Designing a nanobody against the heme-degrading monooxygenase HmoA

This site on HmoA, from Actinomycetes, mixes acidic side chains with prolines, a tyrosine and exposed backbone. A binder must cover the nonpolar rings while compensating polar groups for the water it displaces. All structures and binding effects described here are computed, not measured.

Target sequence: MRIEHALLSVKPSEQPEFEKAFPEAQQVIAKAPGFQFIDLLRDVKGGTYLLIVAWANDEAGANEFHASELYEQWTALLDPFLAQPQDSSLFELLSHYPG

Starting nanobody: QVQLVESGGGLVQAGGSLRLSCAASGFDDEGDKAHWYRQAPGKEREWVAAIYGGNGKVHYADSVKGRFTISRDNAKNTVYLQMNSLKPEDTAVYYCNVKAEEDGVDNKYYWGQGTQVTVSS

Structure prediction before any mutation:
Amino acid sequence: MRIEHALLSVKPSEQPEFEKAFPEAQQVIAKAPGFQFIDLLRDVKGGTYLLIVAWANDEAGANEFHASELYEQWTALLDPFLAQPQDSSLFELLSHYPG
Amino acid sequence: QVQLVESGGGLVQAGGSLRLSCAASGFDDEGDKAHWYRQAPGKEREWVAAIYGGNGKVHYADSVKGRFTISRDNAKNTVYLQMNSLKPEDTAVYYCNVKAEEDGVDNKYYWGQGTQVTVSS
Repeated sequence: MRIEHALLSVKPSEQPEFEKAFPEAQQVIAKAPGFQFIDLLRDVKGGTYLLIVAWANDEAGANEFHASELYEQWTALLDPFLAQPQDSSLFELLSHYPG
Repeated sequence: QVQLVESGGGLVQAGGSLRLSCAASGFDDEGDKAHWYRQAPGKEREWVAAIYGGNGKVHYADSVKGRFTISRDNAKNTVYLQMNSLKPEDTAVYYCNVKAEEDGVDNKYYWGQGTQVTVSS
């Protein structure tokens, strides 16, 4: 399983509308092959959001999504809220301890 | 080393047109997305337009739809923003932003220095 991590710089004036619009973007990425889950986190100090996306593997996951028409739809929904482009990093899950 | 150079800004009357160019050097990337952003004095930087590198799909902010056109010439590694029917509220510094690979290093986003657009009433 791969974990994709992205920081989003949402304009402060747009944060409430971004949060209301995000479920539509979730419906888009949920159609992607290999999609497992997505979490949207808001920085408790404000100013940024963290996306965490889990993918089953690279071949059917993040790389295929980023090359797809679904990604075009995803960015079209989110770009209006951003002060800079979304940029992400992909991590291999090595350890999980549910507590 | 990746470098972006914007040009084509200037002073224009309301209703006029300008074409911005963003010439990129030091990268070779057919799959990446390019953006135009703008920032007026005292305001947050805002997204204007995007072009998807692979298939040329384009997206626009609502405030510019029907007036602005983003395009790309892959042979010249240049992104354009054609701005028609300009309004005083379009006055800003316009920034080009592209995702590019530098000498086999992972893709990252690069910013141009910006070009000033001033629309007089």

Numbering is sequential along each chain, with no antibody scheme. Initially, nanobody framework residues Y37, R45, W47 and W111 meet the target between D79 and P85. Among the variable loops, CDR2 faces the target helix bearing E72, and CDR3 reaches target P85 to D87. Every swap is made in the parent sequence, meaning the best nanobody so far.

1. Binder Y52 in CDR2 rests against target E72, and N97 in CDR3 against target P85. Is binding enhanced by Y52K+N97D? Prediction: no, greatly diminished. The mutant has no reliable docking position. Burying an aspartate beside proline may cost more than a lysine gains near glutamate, though the swaps are not separated.

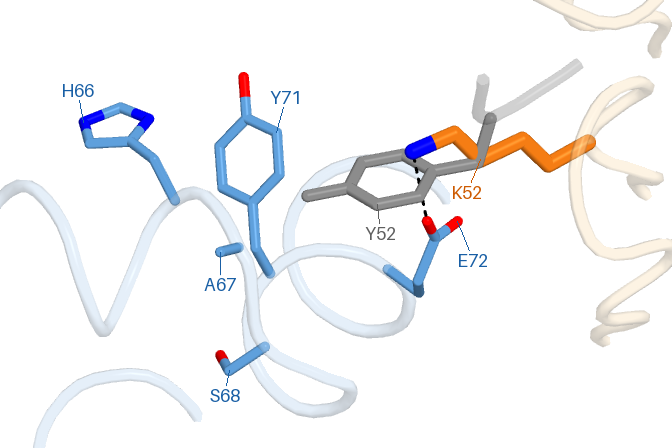
Y52K near target Y71 and E72, with the old side chain gray, the new one orange and target residues blue. The close-ups each come from a single predicted structure, whose polar contacts are dashed; the text counts only contacts that most of the models share.

2. Neither binder K33 in CDR1 nor D106 in CDR3 touches the target steadily. In what direction, if any, does K33M+D106N move binding? Prediction: upward. M33 lies against target Y71 and T75, while N106 remains free. Binder H35 and R45 gain hydrogen bonds to target D79 and Q84, respectively. Methionine plausibly suits this partly nonpolar patch, although removing an acid may also help. This mutant becomes the parent sequence.

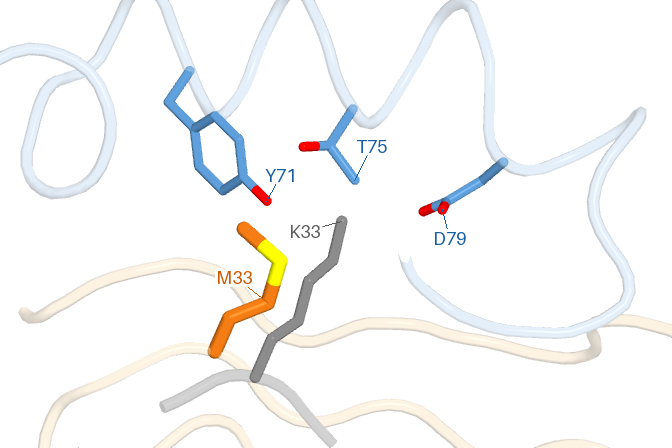
K33M with target Y71, T75 and D79.

3. Binder K57 grazes target E72, N107 leans on target H66, and Y109 hydrogen-bonds to target Y71 while covering P85 to D87. Does K57T+N107L+Y109N make the binder less sticky? Prediction: yes, far less sticky. No convincing complex emerges, perhaps because nothing here makes up for the tyrosine's broad contact.

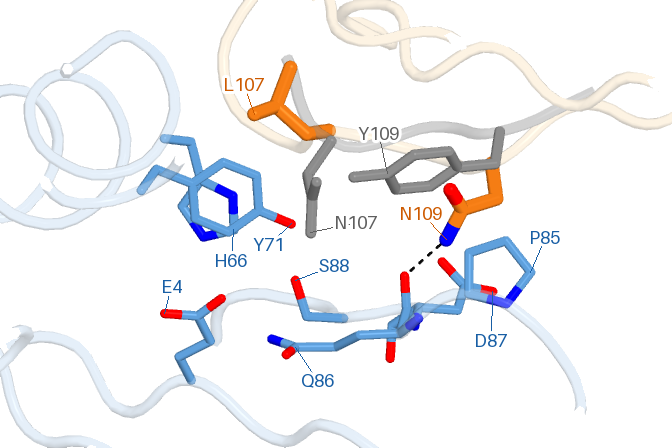
Y109N+N107L with target H66, Y71 and P85 to S88.

4. Binder K99 in CDR3 hydrogen-bonds to the target's H66 backbone and touches its Y71; K108 brushes target D87. Where does K99N+K108L stand in binding? Prediction: far behind the parent sequence. Its placement is uncertain. Asparagine may be too short to reach the partners of K99.

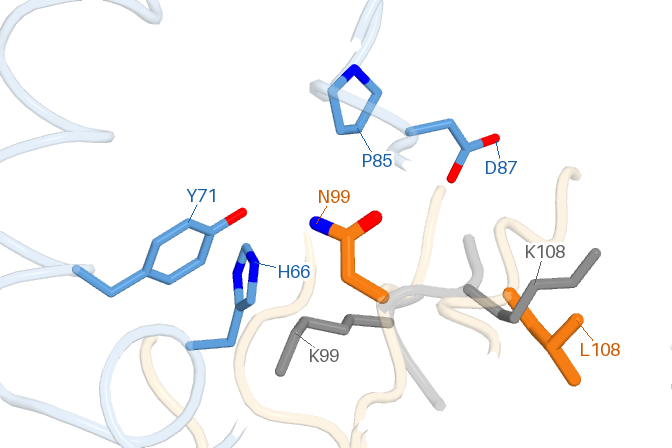
K99N+K108L overlaid on the parent's pose, with target H66, Y71 and D87.

5. Binder Y52 now covers target E72 and T75 and hydrogen-bonds to D79. G53 skims target E72, and H59 meets target A76. Does Y52D+G53W+H59F reduce affinity? Prediction: yes, sharply. The mutant finds no dependable fit. Aspartate near two target acids could be repelled, and tryptophan could crowd the loop.

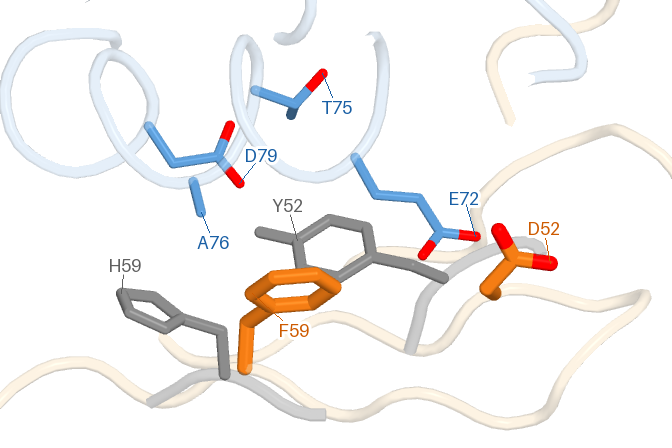
Y52D+H59F overlaid on the parent's pose, with target E72, A76 and D79.

6. Binder K57 lightly contacts target E72, and N107 sits against target H66. Is binding enhanced by K57I+N107R? Prediction: no, greatly diminished. With no trustworthy arrangement, contacts cannot say whether the lost lysine or the bulky arginine matters more.

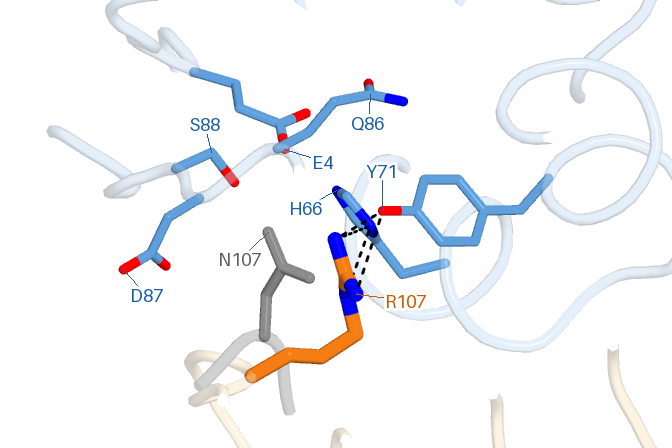
N107R with target H66, D87 and S88.

7. Binder N55 grazes target E69 and E72, G104 grazes target N63, and Y109 spans target Y71 and P85 to D87. Which way does N55I+G104S+Y109S move binding? Prediction: downward. I55 and S104 make no lasting contact, and S109 offers only a hydrogen bond to target D87. Serine probably leaves too much of the target loop uncovered.

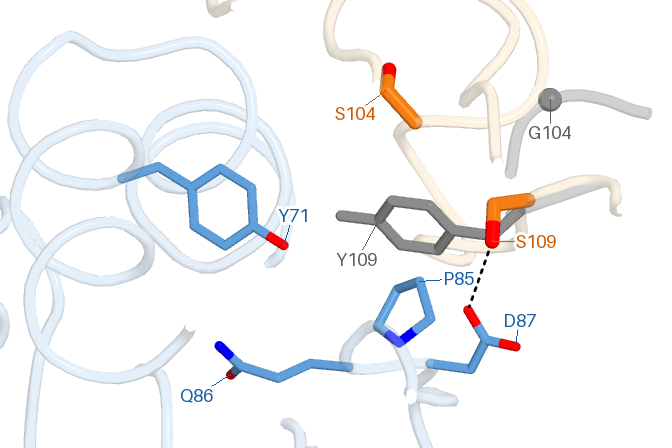
Y109S+G104S with target Y71 and P85 to D87.

8. Binder N107 touches target H66, while K108 only just reaches target D87. Does N107T+K108E make the binder less sticky? Prediction: no, about equally sticky. Both positions lose contact, but binder V105 settles against target A62, N63 and H66, possibly compensating. The parent sequence stays.

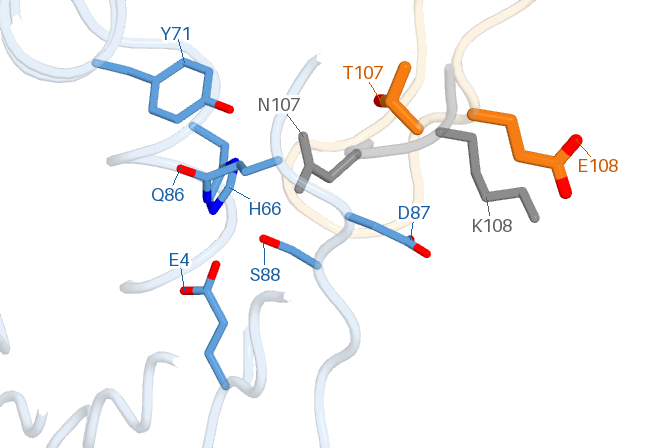
N107T+K108E with target H66, D87 and S88.

9. Binder A50 brushes target D79, and Y52 engages target E72, T75 and D79. K99 and Y109 share target Y71, also reaching its H66 and P85 to D87, respectively. Where does A50G+Y52N+K99N+Y109W stand? Prediction: far behind the parent sequence. No clear binding geometry remains, possibly because CDR2 and CDR3 are disturbed together.

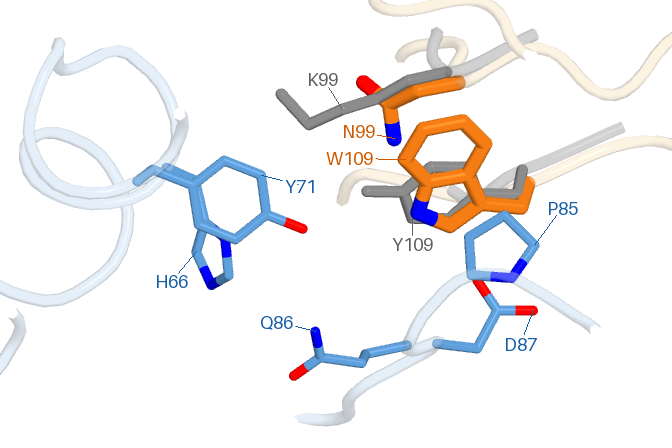
Y109W+K99N overlaid on the parent's pose, with target H66, Y71 and P85.

10. Binder Y52 contacts target E72, T75 and D79, N55 skims target E69 and E72, and V105 has no steady partner. Does Y52S+N55S+V105G reduce affinity? Prediction: no, it raises it. Both serines hydrogen-bond to target E72, and binder N107 gains a backbone-to-backbone bond with target S88. Small hydroxyl donors seem to suit the carboxylate, while glycine may let CDR3 approach the strand. All three swaps enter the parent sequence.

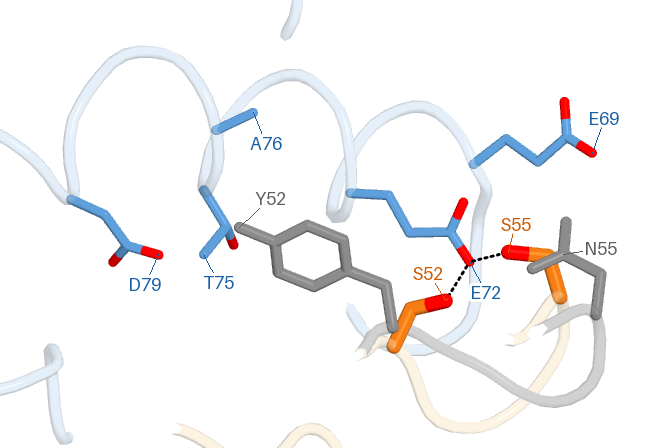
Y52S+N55S with target E69, E72 and D79.

11. Binder S52 bonds to target E72, and K57 now forms a salt bridge with target E69. N107 contacts target H66 and S88, and Y109 target Y71 and P85 to D87. Is binding enhanced by S52N+K57H+N107V+Y109G? Prediction: no, greatly diminished. Docking becomes unreliable, plausibly from giving up both the charge pair and the ring.

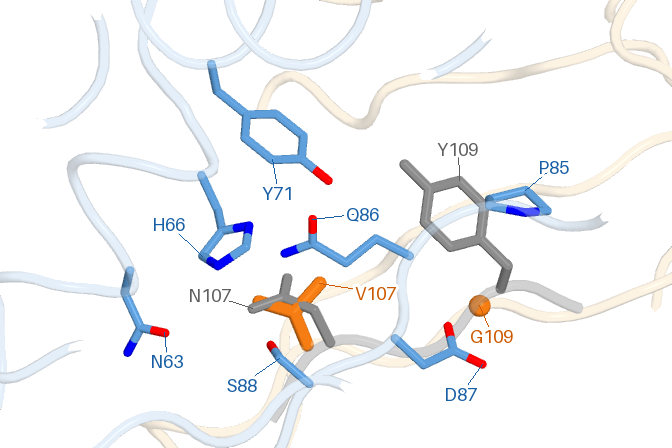
Y109G+N107V with target H66, Y71, P85 and S88.

12. Binder N107 holds target H66 and S88, while Y109 bridges target Y71 and P85 to D87. In what direction does N107L+Y109N move binding? Prediction: steeply downward. No credible complex forms. This echoes mutant 3 with K57 intact, so the pair alone is harmful in this parent sequence.

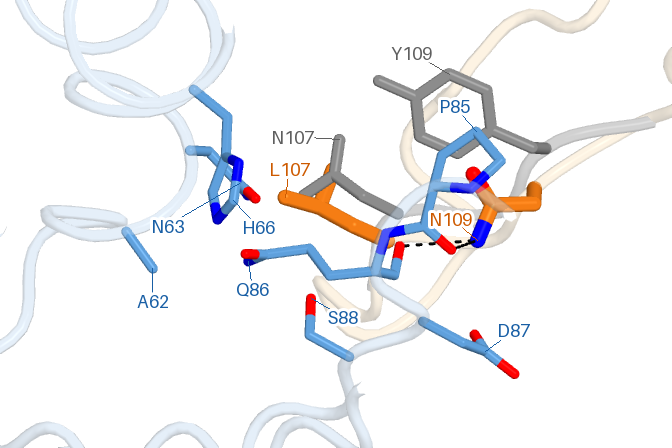
Y109N+N107L with target H66 and P85 to S88.

13. Binder K57 pairs with target E69; N106 now touches target S89 and bonds to the L90 backbone. Does K57R+N106L make the binder less sticky? Prediction: yes, far less sticky. L106 spreads over target N63 and S88 to L90, but the salt bridge and the hydrogen bonds to target S88 and L90 disappear. Extra nonpolar contact apparently cannot replace them.

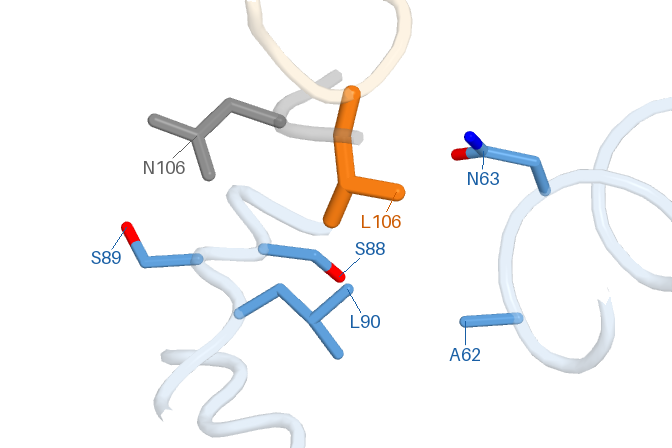
N106L with target N63 and S88 to L90.

14. Binder D32 in CDR1 has no steady partner, and K99 rests on target Y71. N107 meets target H66 and S88, and Y109 target Y71 and P85 to D87. Where does D32I+K99Q+N107L+Y109N stand? Prediction: ahead of the parent sequence, which it replaces. Q99 hydrogen-bonds to target Y71 and the Q86 backbone. N109 bonds to target D87 and the P85 and Q86 backbone, L107 preserves that position's contacts, and I32 remains free. Only D32I+K99Q separates this from mutant 12. Glutamine is the likelier rescuer, since it takes over the departed tyrosine's bond to target Y71.

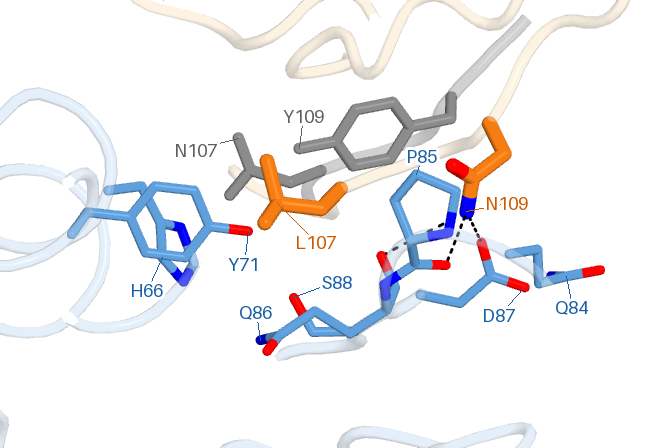
Y109N+N107L with target H66, Y71 and Q84 to S88.

15. Binder S55 bonds to target E72, and E102 has no steady contact. N106 engages target S89 and L90, and L107 target H66 and S88. Does S55G+E102D+N106S+L107F reduce affinity? Prediction: yes, sharply. F107 additionally reaches target N63, but both serine bonds to target E72 vanish, as does the bond to its L90 backbone. These losses probably outweigh the added packing.

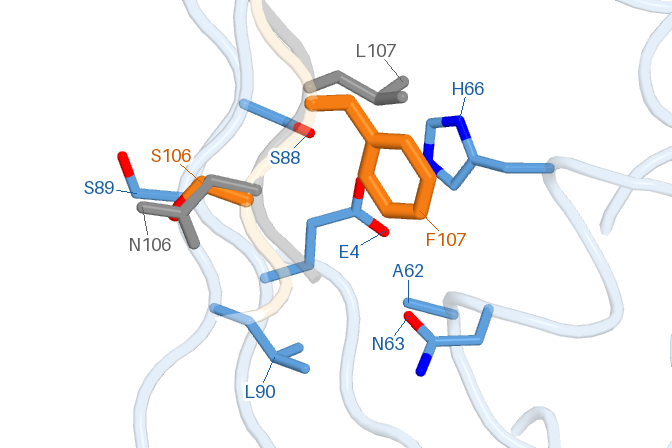
L107F+N106S with target N63, H66 and S88 to L90.

16. Binder A50 grazes target D79, N97 sits on target P85, E101 bonds to target N63, and K108 brushes target D87 and S89. Is binding enhanced by A50N+N97Y+E101T+K108Y? Prediction: no, greatly diminished. The mutant cannot be placed reliably. Tyrosine at 97 may overcrowd the proline, though other swaps could contribute.

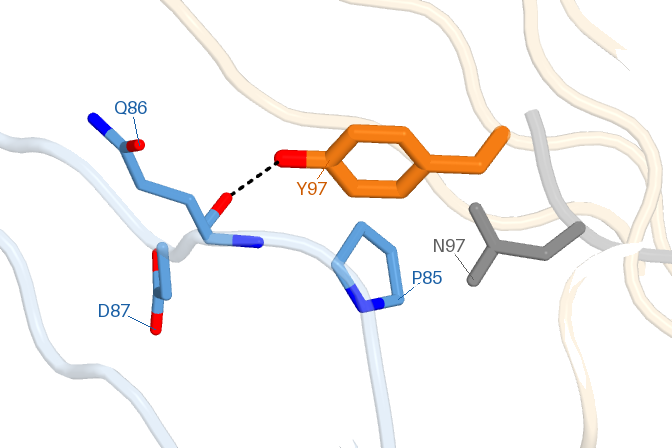
N97Y with target P85, Q86 and D87.

The best design is mutant 14, which carries D32I+K33M+Y52S+N55S+K99Q+V105G+D106N+N107L+Y109N. It has a confidently modelled interface and is predicted to bind far better than the starting nanobody.

Final sequence: QVQLVESGGGLVQAGGSLRLSCAASGFDDEGIMAHWYRQAPGKEREWVAAISGGSGKVHYADSVKGRFTISRDNAKNTVYLQMNSLKPEDTAVYYCNVQAEEDGGNLKNYWGQGTQVTVSS

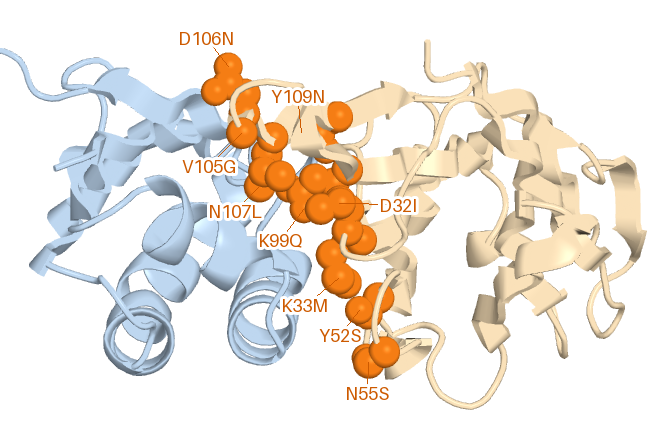
The final complex, with the target pale blue, the binder pale orange and side chains that differ from the start as orange spheres.

The predictions favor an unchanged core: binder H35, Y37, N97 and W111 around target P85, with R45 and W47 alongside. Facing the target helix, they favor methionine at 33 against target Y71 and T75, and small hydroxyl donors at 52 and 55 for target E72. In CDR3, they favor glutamine at 99 together with asparagine at 109, both bonding to target backbone. Flexible glycine at 105, an amide at 106 and leucine at 107 complete the fit near target H66 and the S88 to L90 strand.

They disfavor charge at 52, an acid or a large ring at 97, shortening 99 to asparagine, replacing K57, shrinking Y109 without a compensating partner, and trading hydrogen bonds for bulk. Because every mutant combines swaps, these preferences are inferences that may depend on the surrounding sequence.